An arginine juts from a helix on our target, an AMP-binding enzyme C-terminal domain-containing protein from Actinomycetota. Both chains of our binder, an antibody Fv, reach toward it. Every structure and binding effect here is predicted by computer, with nothing measured at the bench.

Target: MTITGRLTAVIIRGGENISIAEVEGVLERHPAVRHAVVIGYPDDRLGERVAAVVVAPSDFDLTACRQWFADQAVARFKTPEHVVRVDAIPTLAAGKPDRAALARLLSDSLG

Starting binder: VH: EVQLQQSGPELVKPGASVKISCKASGYTSRYFMFNWMKQSPEKSLEWIGEISLHTGGTTDNQKFKAKATLTVDKSSSTAYMQLKSLTSEDSAVYYCARNDFDYWGQGTSVTVSS VL: DIVLTQSPASLAVSLGQRATISCRASESVTADNFMGLQWYQQKPGQPPKVLIYAASKLESGVPARFSGSGSGTDFSLNIHPVEEDDIAMYFCQQDYLDPLTFGGGTKLEIK

This is the structural model for those sequences.
Amino acid sequence: MTITGRLTAVIIRGGENISIAEVEGVLERHPAVRHAVVIGYPDDRLGERVAAVVVAPSDFDLTACRQWFADQAVARFKTPEHVVRVDAIPTLAAGKPDRAALARLLSDSLG
Amino acid sequence: EVQLQQSGPELVKPGASVKISCKASGYTSRYFMFNWMKQSPEKSLEWIGEISLHTGGTTDNQKFKAKATLTVDKSSSTAYMQLKSLTSEDSAVYYCARNDFDYWGQGTSVTVSS
Amino acid sequence: DIVLTQSPASLAVSLGQRATISCRASESVTADNFMGLQWYQQKPGQPPKVLIYAASKLESGVPARFSGSGSGTDFSLNIHPVEEDDIAMYFCQQDYLDPLTFGGGTKLEIK
């Protein structure tokens, strides 16, 4: 199941609306990425920054992610600034991503 | 206030390597990327790449991938750039800056002389 | 890579007059409301200092006599009135696509 039906869900980074579905689509085109959930995290300067939680091999990291976005000619401001690799995406009933759990996972990985 | 303090000038021989540093202080954000730039006397600034203080993740300019290696030491809040196989074309002032380019280090002069 | 072409390469302006510096990108550095174009001032022996970000937004602490305009591929830095403290090199820079690139610079002098 994909999360592509959320066309109005955005991350607001420095006043710019970034489509979550667009960024997830770019991630999921990567051969090693099985599933991606893109989420905004708080930033004192920009309001939000872009993070991704990915189901991928253990060697998929921020370097691999940013190289992929560069290879796909995606604008830098849309590119994930933090990447967390997981074995499975936390889910709610009906298989929807558990965004609260993802936010906590992201917060913990940022320290 | 954020400050970036770079290591001092380097005079090195062709073919050698040099490692220059950039120490960050006064930041509070958990998001901190060091960016490295090269400025030669007759050329514009060139972006070498960036490295995350917190994860060590990099984005590299392919032009410099074979020349420069970026690393960090999180415990000392210090980024490093190693330049290898130095030639006279590597003689330049090298700057670090944080992710939004609002704070820059003072620059490190590298001179490669025969 | 996005090439930024500045013009003129050097400019001599009388005190109190207007200086205009152009930056042309080889491809668009804007999308939606994002403006991936910055202007920097660099005085001898000093690192660059950001003046304008997002094409037209004045960095904190920068005098209002500096202004930026443009979109797409064509951008301008305007200095009015020019003061003696403005003798410096000026660079444009794009952060729209990796790799980040800088313009060739424009030297401003007082005649």

Binder residues carry HC (heavy chain) or LC (light chain), and unprefixed residues belong to the target. Numbering runs sequentially along each chain.

That arginine is R76. At the start, it forms salt bridges with HC E50 and LC D98 and rests against LC L100. Elsewhere, HC D100 and HC D102 pair with R45, while LC F34 and LC Y96 lie against F77. Each variant is built on, and compared with, the best design so far: the template.

Problem: Up, down, or flat: predicted binding after LC F34L and LC L100Y?

Solution: Sharply down. In the template, LC F34 presses against E16 and F77, and LC L100 against R76. The variant has no reliable bound arrangement, so we cannot tell which swap does the damage. Both are dropped.

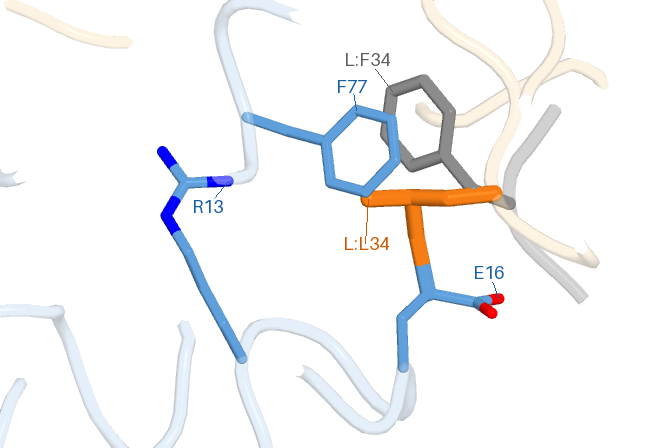
LC F34L near R13, E16 and F77, with the old side chain gray, the new one orange and target residues blue. Dashes in these pictures mark polar contacts in a single prediction; the description keeps to bonds found in a majority of the models.

Problem: Does the HC H54I variant show enhanced predicted affinity over the template?

Solution: Yes, enhanced. The histidine in CDR-H2 has no lasting partner, whereas isoleucine settles against L110. Burying two hydrophobic side chains together probably explains the gain. This becomes the template.

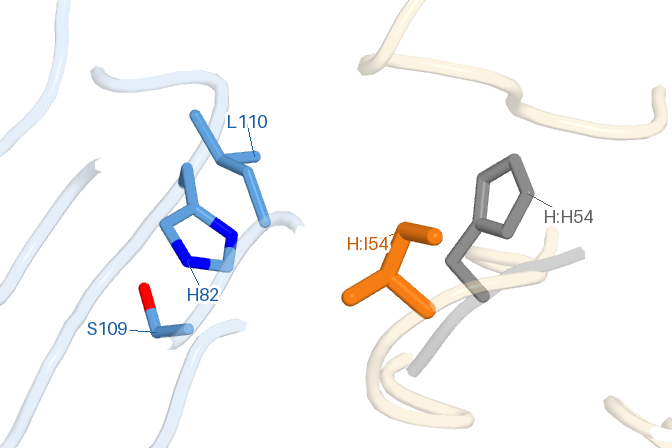
HC H54I beside H82, S109 and L110.

Problem: With HC T28S, HC D100L and LC Y96L, which way does modelled binding move?

Solution: Upward, and all three swaps carry forward. HC S28 hydrogen-bonds to D44, which threonine only grazed. HC L100 gives up the aspartate's salt bridges to R45 and R49 but lies against R45 and L46. LC L96 preserves the tyrosine's contacts with A75, F77 and the R76 backbone. Meanwhile, LC D32 gains a salt bridge to K78, and LC F34 loses its backbone hydrogen bond to E16. No single swap can claim the credit.

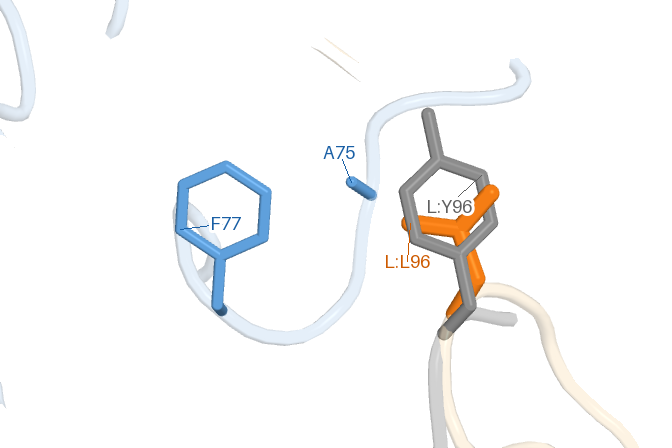
LC Y96L beside A75 and F77.

Problem: Would LC D98G with LC L100F make a stronger or weaker predicted binder?

Solution: Much weaker, with no convincing docking. Both original CDR-L3 residues touch R76. Glycine removes the acid that pairs with it, and phenylalanine may crowd it. The template stands.

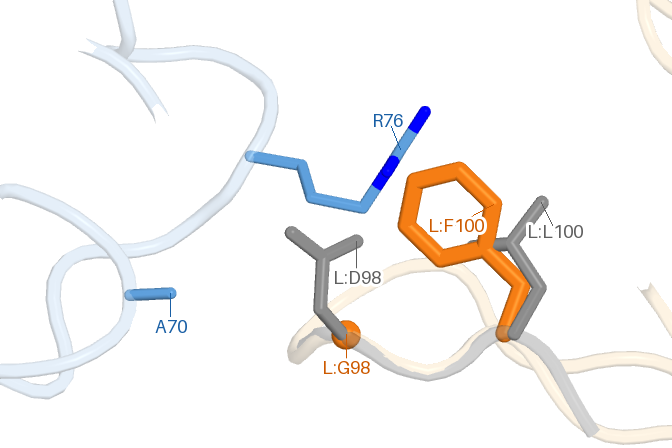
LC D98G and LC L100F, overlaid on the template's pose near A70 and R76.

Problem: Is predicted binding up, down, or flat after LC L100K?

Solution: Far down, and the swap is discarded. Leucine rests against R76, but with lysine the complex cannot be placed reliably. A positive charge beside arginine is likely repulsive where a nonpolar side chain sits comfortably.

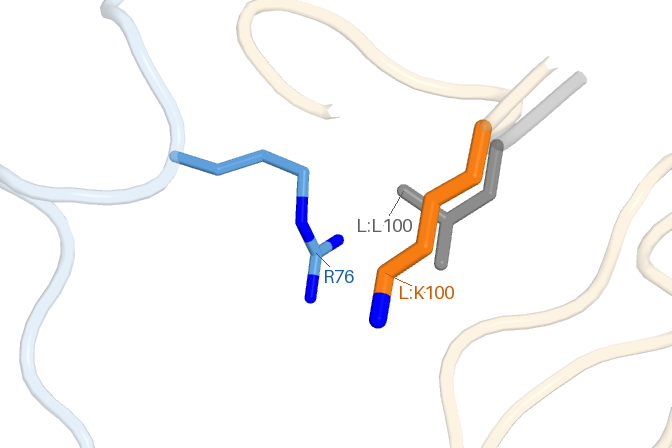
LC L100K beside R76.

Problem: Do HC G57Y and HC L100S enhance computed affinity?

Solution: No, it is greatly diminished, and no dependable pose emerges. Serine probably sacrifices the leucine's packing against R45 and L46, while tyrosine may not fit where glycine skims L62 and T63. Neither swap is kept.

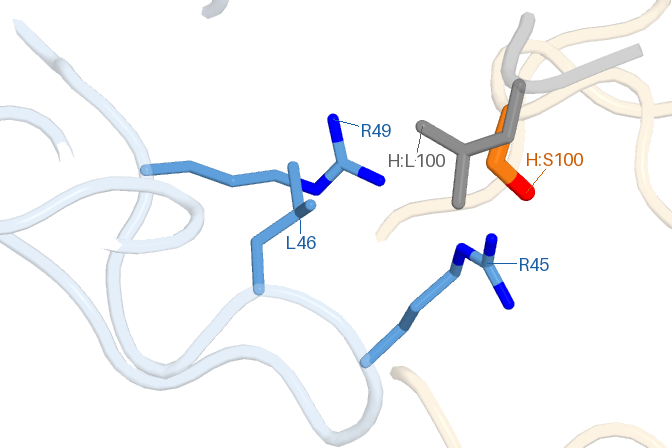
HC L100S near R45, L46 and R49.

Problem: In which direction does HC M33S move predicted binding?

Solution: Neither way, to any real degree. This CDR-H1 methionine only brushes L62, and serine finds no steady partner, so little packing seems at stake. HC E50 also loses its salt bridge to R66 without evident cost. The template keeps methionine.

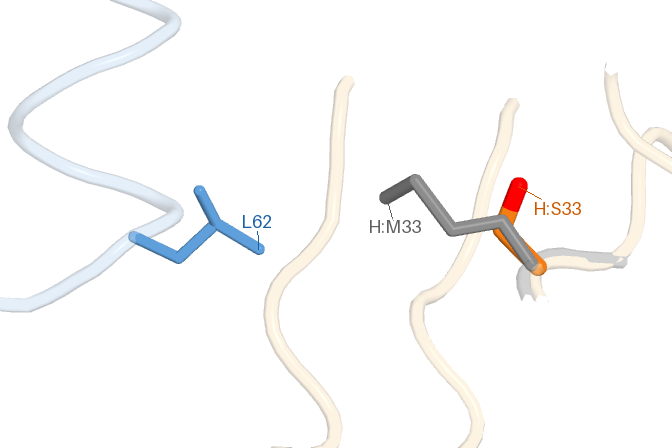
HC M33S near L62.

Problem: With HC R30P and HC D102Q, would you expect a stronger or weaker binder?

Solution: Much weaker, by prediction. Proline loses the arginine's hydrogen bond to the S107 backbone and most of its contact with L110. Glutamine still touches R45 but cannot form the aspartate's salt bridge. Neighbouring CDR-H3 contacts also slip: HC N99 releases E81, and HC L100 leaves R45. Either swap could be responsible, and both are dropped.

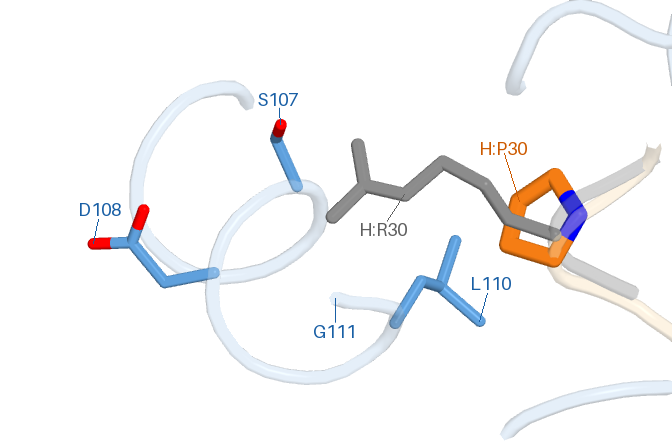
HC R30P near S107, D108, L110 and G111.

Problem: Up, down, or flat: modelled binding after LC F34W?

Solution: Down. Tryptophan meets E16 and F77 just as phenylalanine does, and LC A31 even gains contact with F77. The contacts do not explain the decline. Phenylalanine stays.

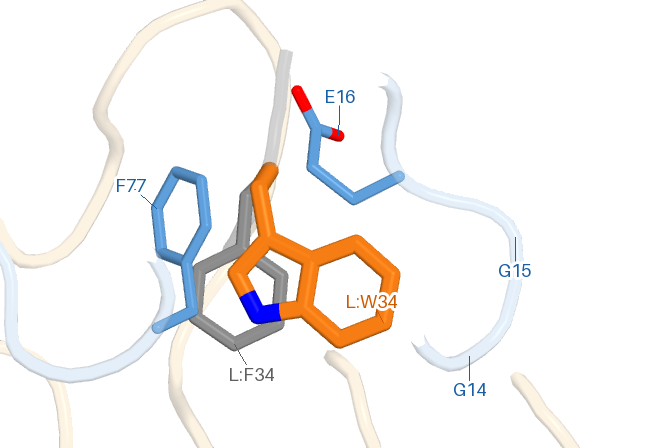
LC F34W near G14, G15, E16 and F77.

Problem: Does the variant with LC L96M and LC L97N show enhanced predicted affinity?

Solution: No, diminished. Methionine retains the contacts with A75, R76 and F77, but asparagine loses the leucine's light touch on A73 and V74. The salt bridge from LC D32 to K78 also disappears as hydrogen bonds shift elsewhere. Those losses may contribute, though the cause is uncertain. The template is unchanged.

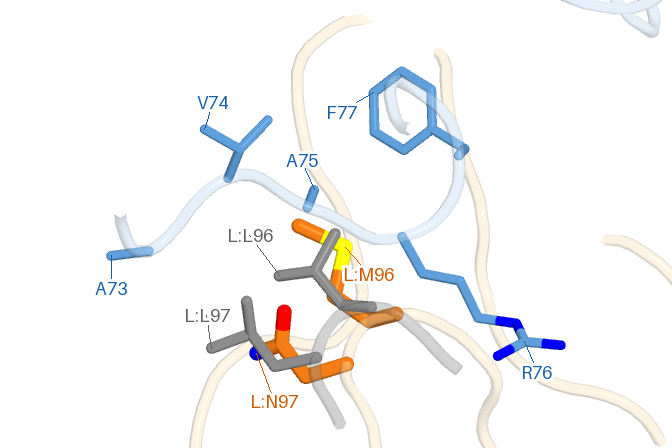
LC L96M and LC L97N along the stretch from A73 to F77.

Problem: For HC S28E with LC D98G, which way does computed binding go?

Solution: Steeply downward. Glutamate replaces a hydrogen bond to D44 with an encounter between negative charges. Glycine loses the salt bridge to R76 and hardly reaches that residue. Both swaps plausibly worsen the charge match, and neither is retained.

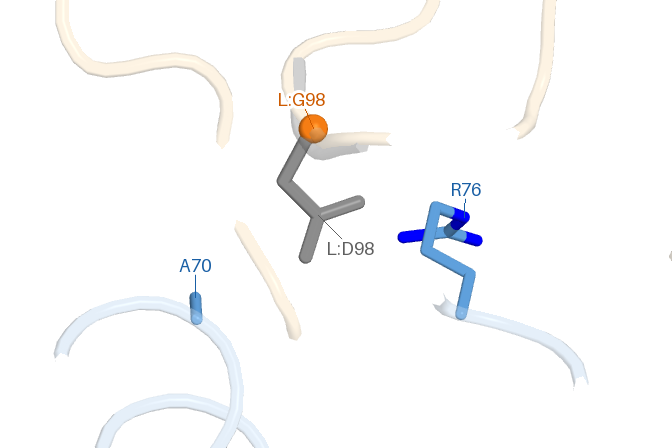
LC D98G near A70 and R76.

Problem: If LC N33F were made, would the predicted binder be stronger or weaker?

Solution: Much weaker, with no trustworthy bound structure. This CDR-L1 asparagine only grazes E16, so its contacts offer little explanation for so large a loss. It stays in the template.

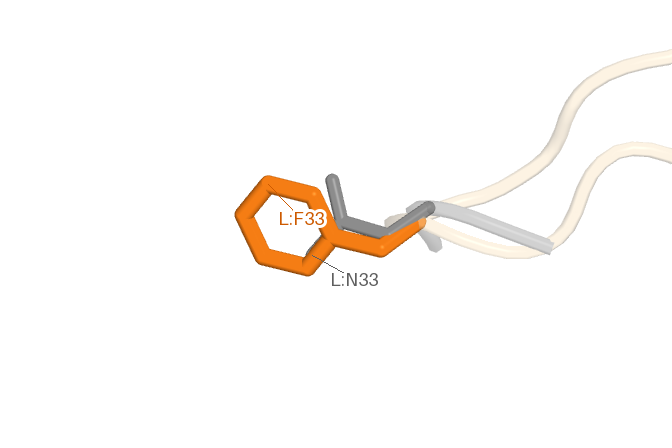
LC N33F, with no target residue close enough to draw.

Problem: After HC E50G and HC G57K, is predicted binding up, down, or flat?

Solution: Far down, without a reliable pose. Glycine removes the acid that bridges R66 and R76, while lysine adds bulk and positive charge near L62 and T63. Either could be unwelcome on this arginine-rich surface. The template holds.

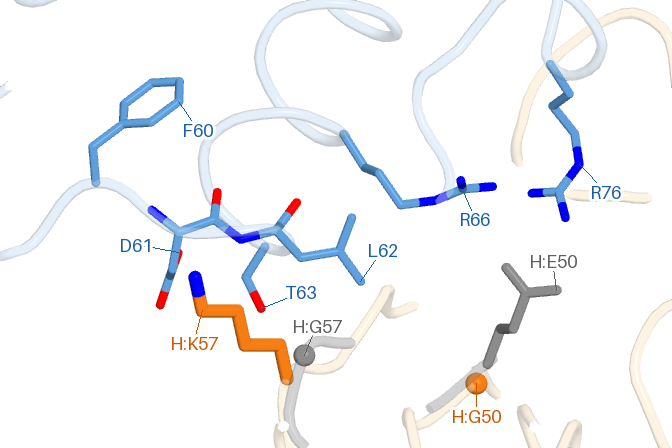
HC E50G and HC G57K, overlaid on the template's pose near L62, T63, R66 and R76.

Problem: Do LC N33Y and LC L96I enhance modelled affinity?

Solution: No, it is greatly diminished, and the docking becomes uncertain. Given the LC N33F result, another aromatic ring there is a suspect. Isoleucine, which branches close to the backbone, might also disturb the hydrogen bond from LC L96 to R76. Both swaps are dropped.

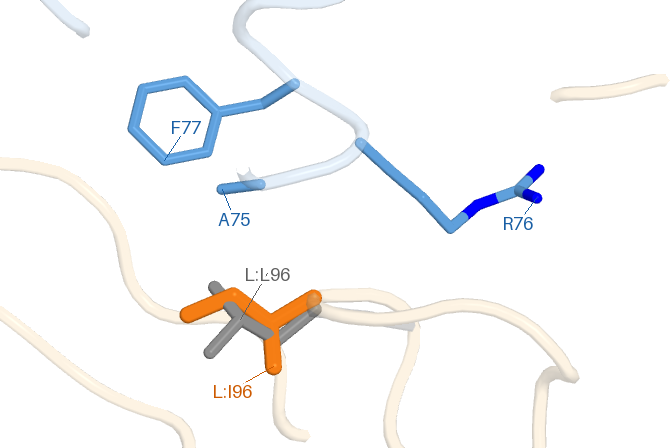
LC L96I, overlaid on the template's pose beside A75, R76 and F77.

Problem: In which direction do HC N99D and LC M35R move predicted binding?

Solution: Upward, giving a new template. HC D99 trades the asparagine's hydrogen bond to E81 for salt bridges with R45 and R49, plus a backbone hydrogen bond to R45. Neither residue at LC 35 steadily touches the target. The aspartate is thus the likelier contributor, though it is not tested alone.

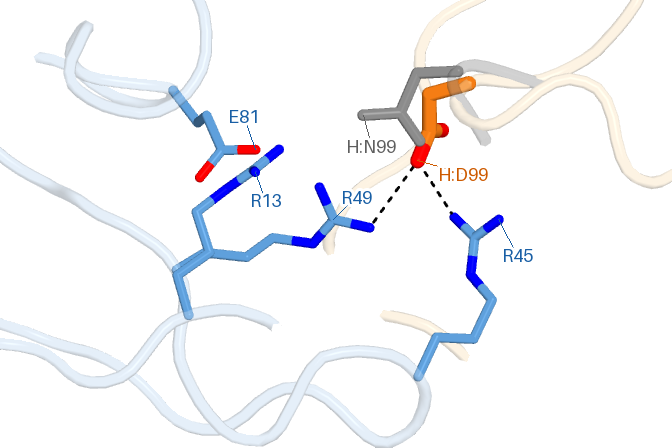
HC N99D among R13, R45, R49 and E81.

Problem: Would HC F32I with HC T55S give a stronger or weaker predicted binder?

Solution: Stronger, and both swaps are kept. HC 32 has no steady target contact before or after, and serine at HC 55 skims L62 and H82 as threonine did. Packing between HC I54 and L110 reappears, so the benefit may be indirect.

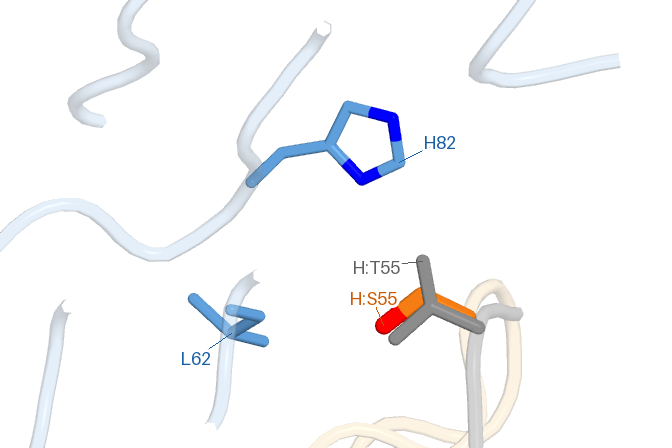
HC T55S near L62 and H82.

This last variant is the best overall, predicted to bind far better than the start, with a confidently modelled interface. It carries HC T28S, HC F32I, HC H54I, HC T55S, HC N99D, HC D100L, LC M35R and LC Y96L.

Final binder: VH: EVQLQQSGPELVKPGASVKISCKASGYSSRYIMFNWMKQSPEKSLEWIGEISLISGGTTDNQKFKAKATLTVDKSSSTAYMQLKSLTSEDSAVYYCARDLFDYWGQGTSVTVSS VL: DIVLTQSPASLAVSLGQRATISCRASESVTADNFRGLQWYQQKPGQPPKVLIYAASKLESGVPARFSGSGSGTDFSLNIHPVEEDDIAMYFCQQDLLDPLTFGGGTKLEIK

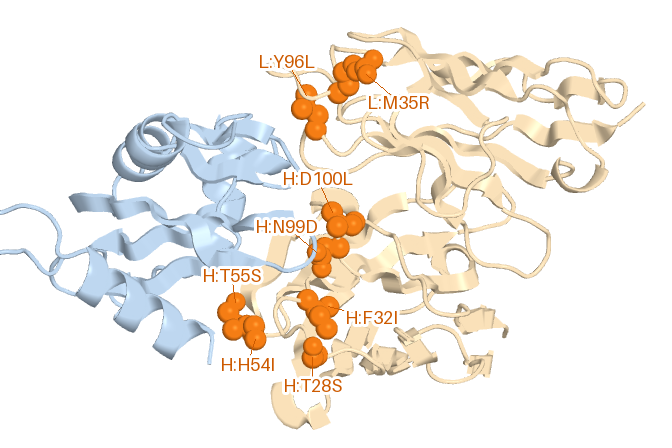
The whole final complex, with the target pale blue, the binder pale orange and side chains that differ from the start as orange spheres.

So what does this target want? The predictions favor acids facing its arginines, with leucines alongside. Around R76, that means HC E50 and LC D98 for charge, LC L100 for packing, and a backbone hydrogen bond from LC L96. In the R45 and R49 patch, HC D99 and HC D102 supply the charge, while HC L100 lies against R45 and L46. Hydrophobic partners complete the interface: isoleucine at HC 54 for L110, and phenylalanine rather than tryptophan at LC 34 for F77.

The predictions disfavor lysine at LC 100 and an aromatic ring at LC 33. Less certainly, because these swaps come in pairs, they also argue against removing the acids at HC 50, HC 102 or LC 98, placing a ring at LC 100, enlarging HC G57, or pointing an acid from HC 28 toward D44.